Designing an antibody Fv against the putative regulatory protein JST12_15005

The binder covers a helix of JST12_15005, a putative regulatory protein from Armatimonadota, along with the strands beside it. This surface is largely hydrophobic in the middle, with charged side chains around its rim.

Target sequence: MSPILNVGFNNYVVTDKVVALVSSESAPMRRMVQILRKEGKVIDATQGRRTRSVLFTSGDGIVLSAISQETLAKRLTGGDNTVGESEEDEE

Starting design: VH: QVQLQQSGAELMKPGASVKISCKATGYTSSIIAIEWVKQRPGHGLEWIGEIYLGLGETHYNEKFKGKATFTADKSSNTAYMQLSSLTSEDSAVYYCARSASVSRFGMGYWGQGTSVTVSS VL: DIKMTQSPSSMYASLGERVTITCKASQDIKSWLNWFQQKPGKSPKTLIYRASTLADGVPSRFSGSGSGQDYSLTISSLEYEDMGIYYCLQSYDYPLTFGSGTKLEIK

Backbone model:
């Protein structure tokens, strides 16, 4: 298991600090993100691209990624950890 | 580990207002909303709306706008719901609930319920 | 509003029987569906998150399946303690909406 997770655009999260990885498709999830942004609890790694996944960390902060939860899950389980591919897949 | 403790049962007259509390204790996260749910005897469950304890942000089911008002006390981790202009249709058990964790989104923890009875 | 059509509204089943309860959403809810059990006089208890993820402490005889608009809760071998009312909830879009409930009784 890699000690760091590439979440896109040269941003990394410490792998053992990831508590959960959730799709951002639902309206309630999107509202939670908006509210957490107002509270200063969001690290935005999307560079303005559409958010595809939300990473919850052990410190109550969240990380937004333009990489799908499936791709990030594969990276967490020791799959292809090539830097930058998911950004290109997202456009 | 999270517990939601609600205030006790209320016997109310038509036209009155009632305020129900929901105190969160144990390990709590400030980033998860408190949900309010209505259950009438012999009926199903209805979502009333939600409040985030951080900045007090709310979202209401349109059906309950004007009936329910949410407030919060951040220092005590307590959410409140006020029901106004009570009628017999407001007689129900009211629950507060929240997600068990950020990864287990939904109503994973539930309060014990608060029975409100509006006598005619 | 997303309407959740739950069936059956009530049923009788024998101990050890396989029981299936269904919920149909009026639109695709992308598996943002939870299942709850409520026993008389008690608060609801979560059984399943996200259509198929078993909640902590819930017996493995419970399972959830489905996608899109069609979801099922299955009890593989009914136990006496499984009596109660079962509800689904969609959390894909506001307002959050519940199914009407399924009362499960042991005959």
């Amino acid at each position: 298991m890699s000690p760091i997770l590439n979440v896109g655009f040269n941003n990394y999260v410490v792998t053992d600090k990831v508590v959960a990885l959730v799709s951002s498709e639902s309206a309630p999830m999107r509202r939670m993100v908006q509210i957490l942004r107002k509270e200063g609890k969001v690290i935005d790694a999307t560079q303005g691209r559409r958010t595809r996944s939300v990473l919850f960390t052990s410190g109550d902060g969240i990380v937004l990624s333009a990489i799908s939860q499936e791709t990030l899950a594969k990276r967490l389980t020791g799959g292809d950890n090539t830097v930058g591919e998911s950004e290109e897949d997202e456009e | 580990q999270v517990q939601l403790q609600q205030s006790g049962a209320e016997l109310m007259k038509p036209g009155a207002s009632v305020k129900i509390s929901c105190k969160a204790t144990g390990y709590t996260s400030s980033i998860i909303a408190i949900e309010w749910v209505k259950q009438r005897p012999g009926h199903g469950l209805e979502w009333i709306g939600e409040i985030y304890l951080g900045l007090g942000e709310t979202h209401y089911n349109e059906k309950f706008k004007g009936k329910a008002t949410f407030t919060a006390d951040k220092s005590s981790n307590t959410a409140y719901m006020q029901l106004s202009s009570l009628t017999s249709e407001d007689s129900a058990v009211y629950y507060c609930a929240r997600s068990a964790s950020v990864s287990r989104f939904g109503m994973g923890y539930w309060g014990q319920g608060t029975s409100v009875t509006v006598s005619s | 509003d997303i309407k959740m059509t739950q069936s059956p509204s009530s049923m009788y089943a024998s101990l050890g029987e396989r029981v299936t309860i269904t919920c149909k959403a009026s639109q695709d809810i992308k598996s943002w569906l939870n299942w709850f059990q409520q026993k008389p006089g008690k608060s609801p208890k979560t059984l399943i998150y996200r259509a198929s993820t078993l909640a902590d402490g819930v017996p493995s005889r419970f399972s959830g399946s489905g996608s899109g608009q069609d979801y099922s809760l299955t009890i593989s071998s009914l136990e006496y303690e499984d009596m109660g009312i079962y509800y689904c909830l969609q959390s894909y879009d506001y307002p959050l909406t519940f199914g009407s409930g399924t009362k499960l009784e042991i005959k």

Binder residues are marked VH or VL and numbered sequentially along each chain, not by an antibody scheme. All structures and binding outcomes here come from prediction, and none has been measured. Each candidate is made from the running best, initially the starting design, and compared with it.

1. After VL R50K + VL Y92M, does predicted binding go down? Result: Yes, sharply. In the starting design, VL Y92 in CDR-L3 lies against target E25 and S26 and shares a backbone hydrogen bond with target A27, while VL R50 in CDR-L2 has no lasting contact. The candidate cannot be placed reliably on the target. Losing the aromatic ring is a plausible cause, though the two replacements are not separated.

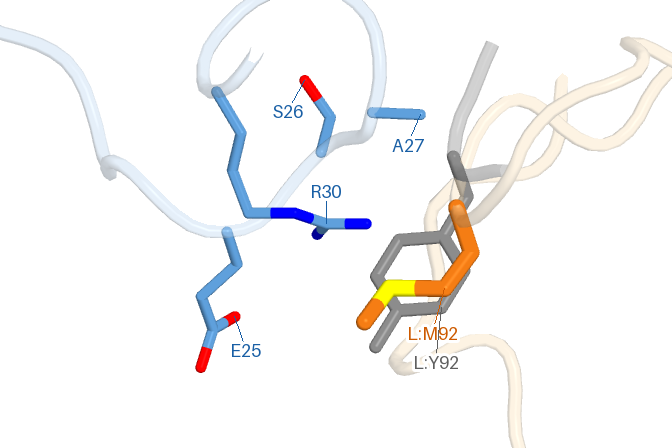
VL Y92M is shown with the old side chain in gray, the new one in orange, and target E25, S26, A27 and R30 in blue. Here and below, any dashes link polar atoms that lie close in one sampled model; the text goes by what most predictions agree on, which may be fewer bonds.

2. Is VH Y52W predicted to bind more strongly? Result: No, it appears to bind more weakly. The CDR-H2 tyrosine rests on M32 and I35 of the target helix, and with tryptophan no dependable binding arrangement emerges. Since both residues are aromatic, the larger ring or the missing hydroxyl may be responsible.

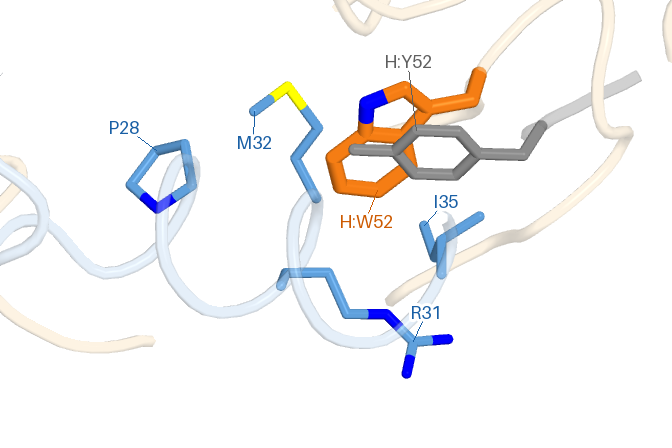
VH Y52W is shown with target P28, R31, M32 and I35.

3. Would VH S101K + VL L96Y make a stronger or weaker binder? Result: Stronger, by prediction, and both replacements enter the running best. VL L96 in CDR-L3 only grazes target P28, whereas tyrosine packs against it, a favorable pairing of aromatic ring and proline. VH 101 in CDR-H3 has no consistent contact as serine or lysine, although nearby VH S103 now meets target F56. The contacts point toward the tyrosine without proving it responsible.

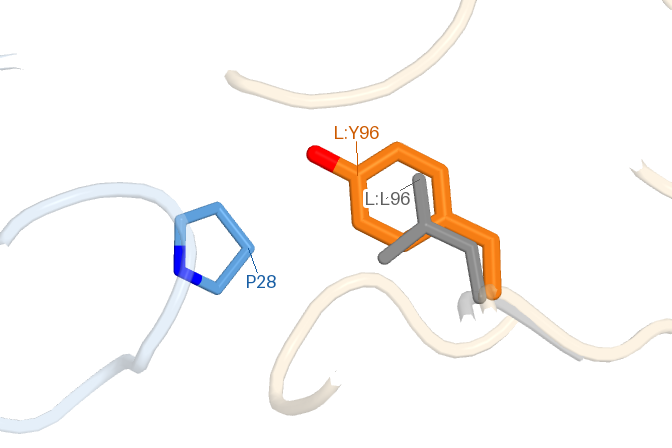
VL L96Y is shown beside target P28.

4. Does modelled binding fall after VH S30A + VL D93E? Result: Yes, a long way. In the running best, VH S30 in CDR-H1 hydrogen bonds to target K41, and VL D93 in CDR-L3 brushes target A27 and P28. Alanine lacks the bonding hydroxyl, and the longer glutamate might crowd the start of the helix. Either could matter, but the candidate's placement is too uncertain to tell.

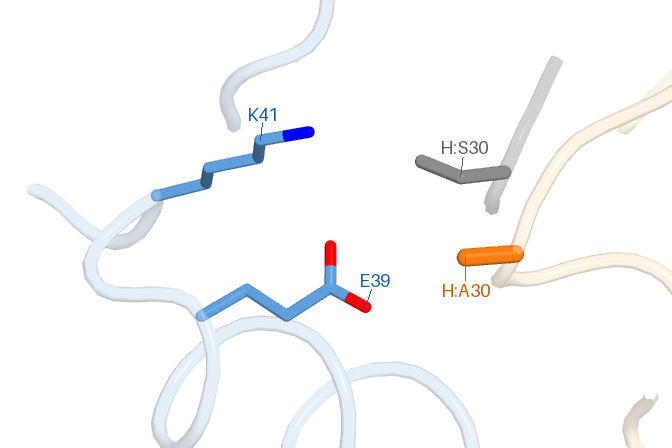
VH S30A is shown with target E39 and K41.

5. Is VL S91Y + VL Y94V expected to bind more tightly? Result: No, it appears weaker. VL Y94 in CDR-L3 covers target A27, P28 and R31, while the short valine scarcely reaches A27. Tyrosine at VL 91 only skims target S26 and P28, as serine does. The heavy chain's contacts also shift: VH S30 trades target K41 for E39, VH L55 loses target E39, and VH I31 and VH Y52 pick up target I35 and R31, respectively.

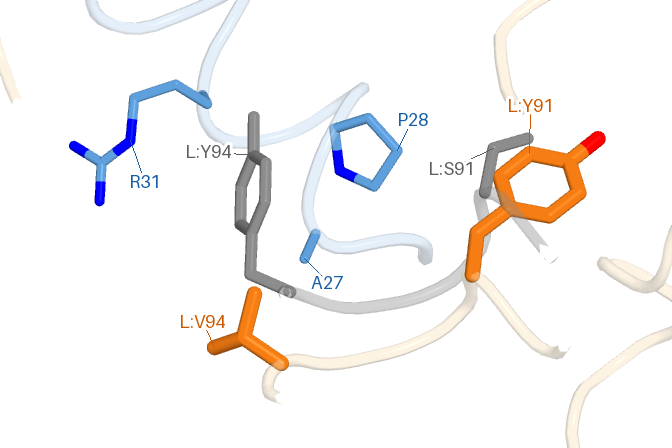
VL S91Y + VL Y94V is shown with target A27, P28 and R31.

6. With VH Y52V + VH S103Q, is the binder stronger or weaker? Result: Much weaker in the prediction. Valine removes the ring that sits on target M32 and I35, and glutamine puts a longer polar side chain where VH S103 meets target F56. No trustworthy complex emerges, so lost packing and crowding both remain possible explanations.

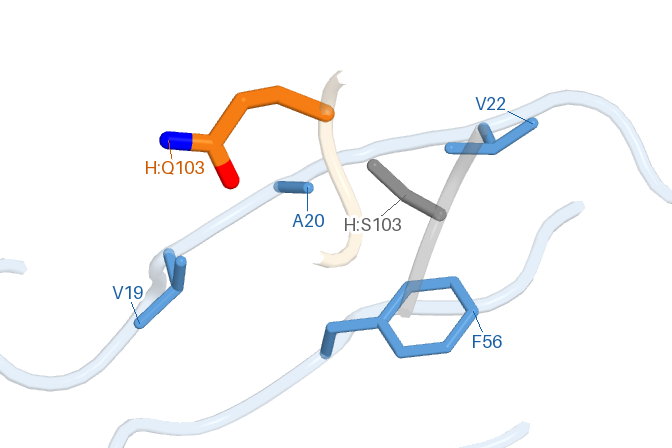
VH S103Q is shown with target V19, A20, V22 and F56, with the candidate laid onto the earlier design's pose.

7. After VH Y52K, does computed binding drop? Result: Yes, steeply. A flexible, charged lysine replaces the ring against hydrophobic target M32 and I35, and the binder finds no convincing position. Together with the tryptophan and valine candidates, this suggests that the site prefers a ring of tyrosine's size.

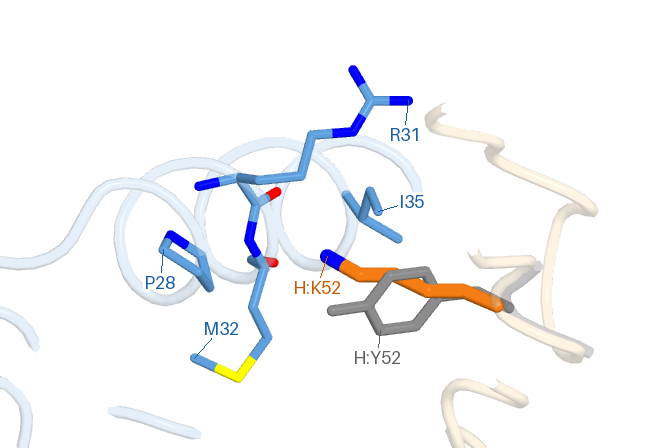
VH Y52K is laid onto the earlier design's pose, beside target P28, R31, M32 and I35.

8. Is VL Y92F predicted to strengthen binding? Result: No, it appears comparable, and the running best keeps tyrosine. Phenylalanine preserves both the packing against target E25 and S26 and the backbone hydrogen bond with target A27. The ring and backbone seem to do the work here, with little help from the hydroxyl.

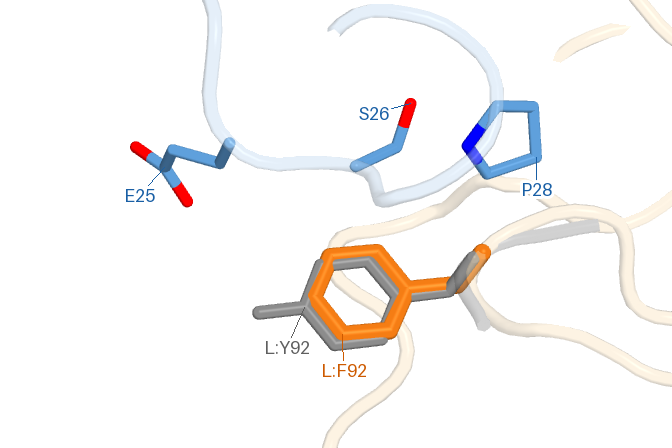
VL Y92F is shown with target E25, S26 and P28.

9. Would VL Y94E give a stronger or weaker binder? Result: Far weaker, as modelled. Glutamate forms a salt bridge with target R31 but gives up tyrosine's packing across target A27, P28 and R31. The hydrogen bonds from VH S30 to target K41 and from the VH T58 backbone to target R31 also disappear, as does the contact of VH S103 with target F56. A charge pair seems a poor substitute for this broad aromatic surface.

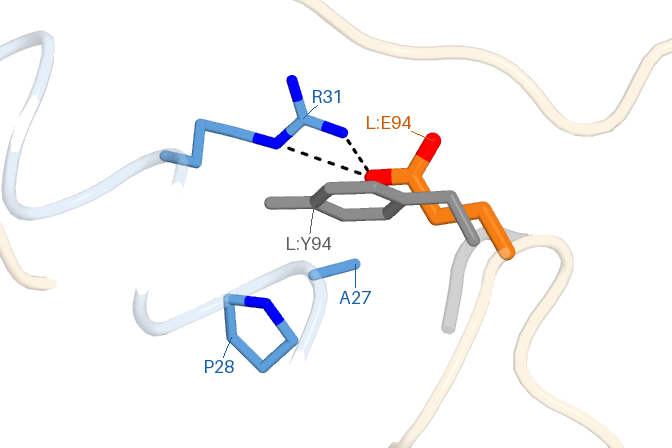
VL Y94E is shown with target A27, P28 and R31.

10. Does predicted binding decline after VH I31L + VH L55N? Result: Yes, it declines. At VH 31 in CDR-H1, leucine keeps isoleucine's contact with target L36. In CDR-H2, VH L55 lies against target K38 and E39 and bonds to E39 through its backbone, whereas asparagine only brushes target I35 and E39. That lost hold on the end of the helix is the likelier cause, although neither replacement is tested alone.

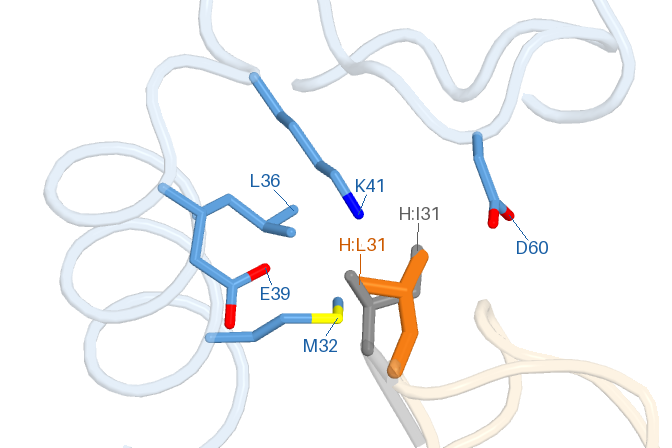
VH I31L is shown with target M32, L36, E39, K41 and D60.

11. Is VH L55F + VL Y96D expected to bind more strongly? Result: No, it appears far weaker. Phenylalanine adds bulk where leucine meets target K38 and E39, and aspartate puts a charge in place of the ring on target P28. Either could disturb the fit, but the modelled complex is too uncertain to show new contacts.

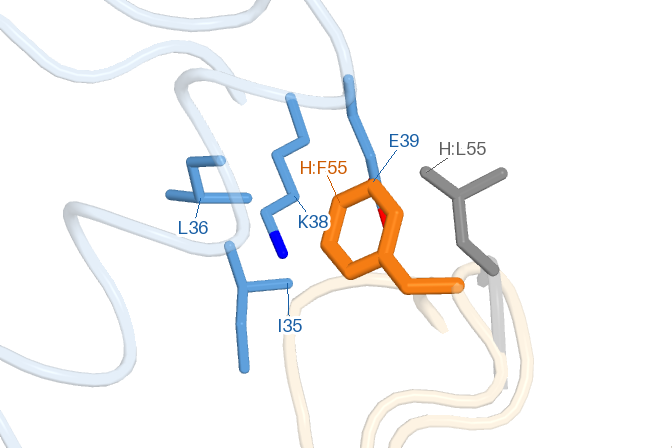
VH L55F is laid onto the earlier design's pose, beside target I35, L36, K38 and E39.

12. Would VH I31V + VH F105L leave the binder stronger or weaker? Result: Neither; predicted binding is comparable, and the running best is unchanged. VH I31 touches target L36, and VH F105 in CDR-H3 spans target P28, M29 and M32. Neither smaller side chain keeps a stable contact, and the hydrogen bond from VH S30 to target K41 goes too. The contacts do not explain the level outcome.

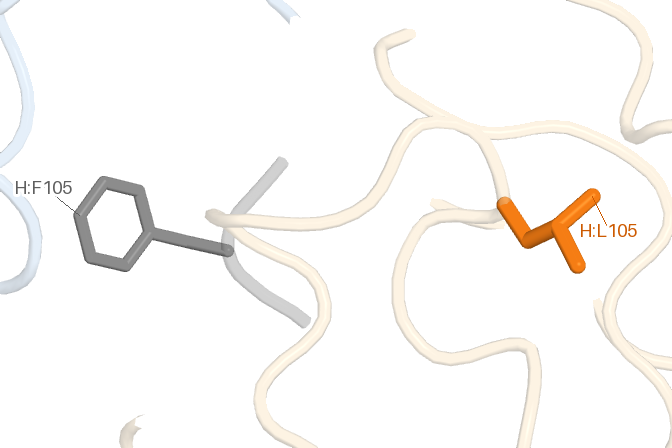
VH F105L is shown with the old binder laid onto the new pose and no target residue near enough to draw.

13. After VH F105L + VL K30R, does computed binding go down? Result: Yes, it goes down. Leucine keeps target M32 but loses P28 and M29, and VH S103 leaves target F56. Arginine at VL 30 in CDR-L1 retains lysine's salt bridge with target E25 and adds packing there. Reduced hydrophobic contact may contribute, but candidate 12 carries VH F105L without a penalty, so the leucine alone cannot be blamed.

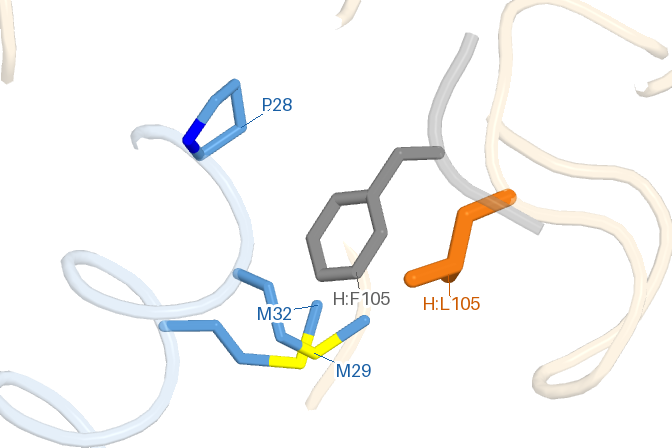
VH F105L is shown with target P28, M29 and M32.

14. Is VH R104P predicted to bind more strongly? Result: Yes, it appears stronger and becomes the running best. The CDR-H3 arginine has no persistent contact, while proline settles against V22 and F56 on the target's strands. VH V102 and VH S103 give up target F56, and VH K101 gains hydrogen bonds to the backbone of target T57 and G59. Proline's compact, nonpolar ring probably suits this hydrophobic patch, and its rigidity may help shape the loop.

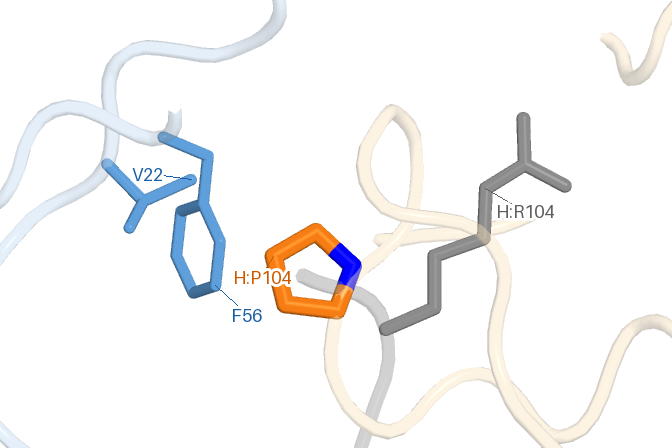
VH R104P is shown with target V22 and F56.

15. With VH L55S + VL T53S, is the binder stronger or weaker? Result: Stronger, by prediction, and both replacements are carried forward. Serine at VH 55 keeps the packing and backbone hydrogen bond to target E39 and adds a side-chain hydrogen bond to it. Target K38 loses the leucine contact and its salt bridge with VH E57, while VH P104 gains target M29. VL 53 in CDR-L2 has no lasting contact either way, so the new hydroxyl at VH 55 is the more likely, though unproven, contributor.

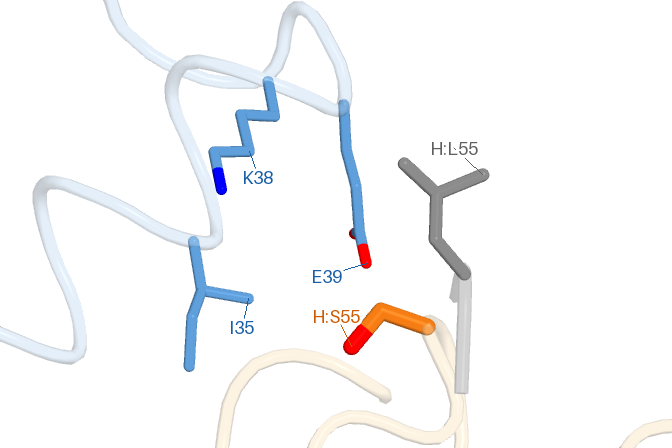
VH L55S is shown with target I35, K38 and E39.

16. Does modelled binding fall after VL Y94Q? Result: Yes, greatly. Glutamine holds none of tyrosine's contacts with target A27, P28 and R31. Target R31 also loses its bond to the VH T58 backbone and its salt bridge with VH E57, which turns to target K38. VL W32 loses its hydrogen bond to the backbone of target E25. As with valine and glutamate, the missing ring appears to unsettle contacts well beyond its own.

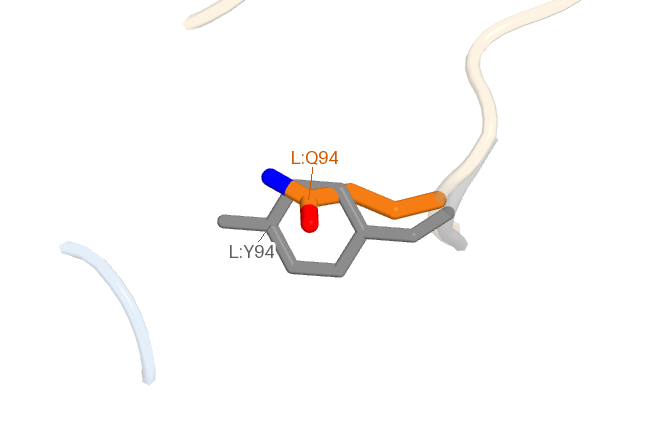
VL Y94Q is shown with the old binder laid onto the new pose and no target residue close enough to draw.

Which design comes out best? Candidate 15 does, and it is predicted to bind far better than the starting design, with a confidently modelled interface. It carries VH L55S + VH S101K + VH R104P + VL T53S + VL L96Y.

Final design: VH: QVQLQQSGAELMKPGASVKISCKATGYTSSIIAIEWVKQRPGHGLEWIGEIYLGSGETHYNEKFKGKATFTADKSSNTAYMQLSSLTSEDSAVYYCARSAKVSPFGMGYWGQGTSVTVSS VL: DIKMTQSPSSMYASLGERVTITCKASQDIKSWLNWFQQKPGKSPKTLIYRASSLADGVPSRFSGSGSGQDYSLTISSLEYEDMGIYYCLQSYDYPYTFGSGTKLEIK

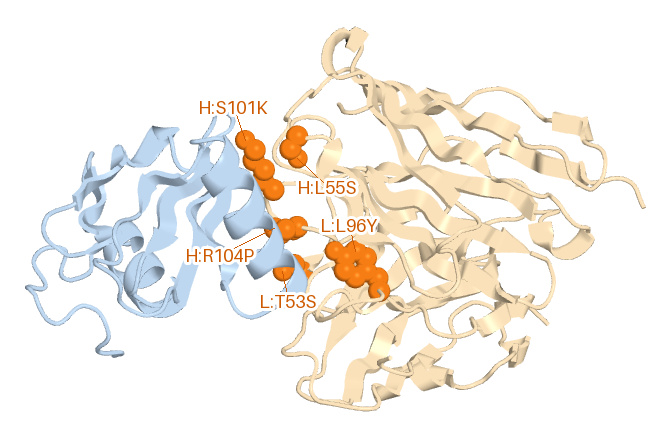
The whole final complex is shown with the target in pale blue, the binder in pale orange, and side chains that differ from the start as orange spheres.

What does this target want from a binder? The predictions favor aromatic rings along its helix: VL Y94 over target A27, P28 and R31, VL Y96 on target P28, and VH Y52 on target M32 and I35. VL 92 accepts tyrosine or phenylalanine against target E25 and S26. VL W32, VH F105 and VH I31 add hydrophobic cover, although the first is untested and the evidence for the other two is mixed.

On the strands, the predictions favor proline at VH 104 against target V22 and F56, accompanied by VH K101 bonding to the target backbone. The rim takes polar partners: VH S55 for target E39, VH S30 for target K41 and D60, VH E57 and the VH T58 backbone for target R31, and VL K30 for target E25.

The predictions most clearly disfavor glutamate or glutamine at VL 94, even where a salt bridge results, and lysine or tryptophan at VH 52. Candidates that remove the ring at VL 92 or VL 96, or the hydroxyl at VH 30, also fare much worse, though each carries a second replacement. Overall, the favored binder keeps its tyrosines on the helix, fills the neighboring hydrophobic patch, and meets the charged rim with hydrogen bonds and salt bridges.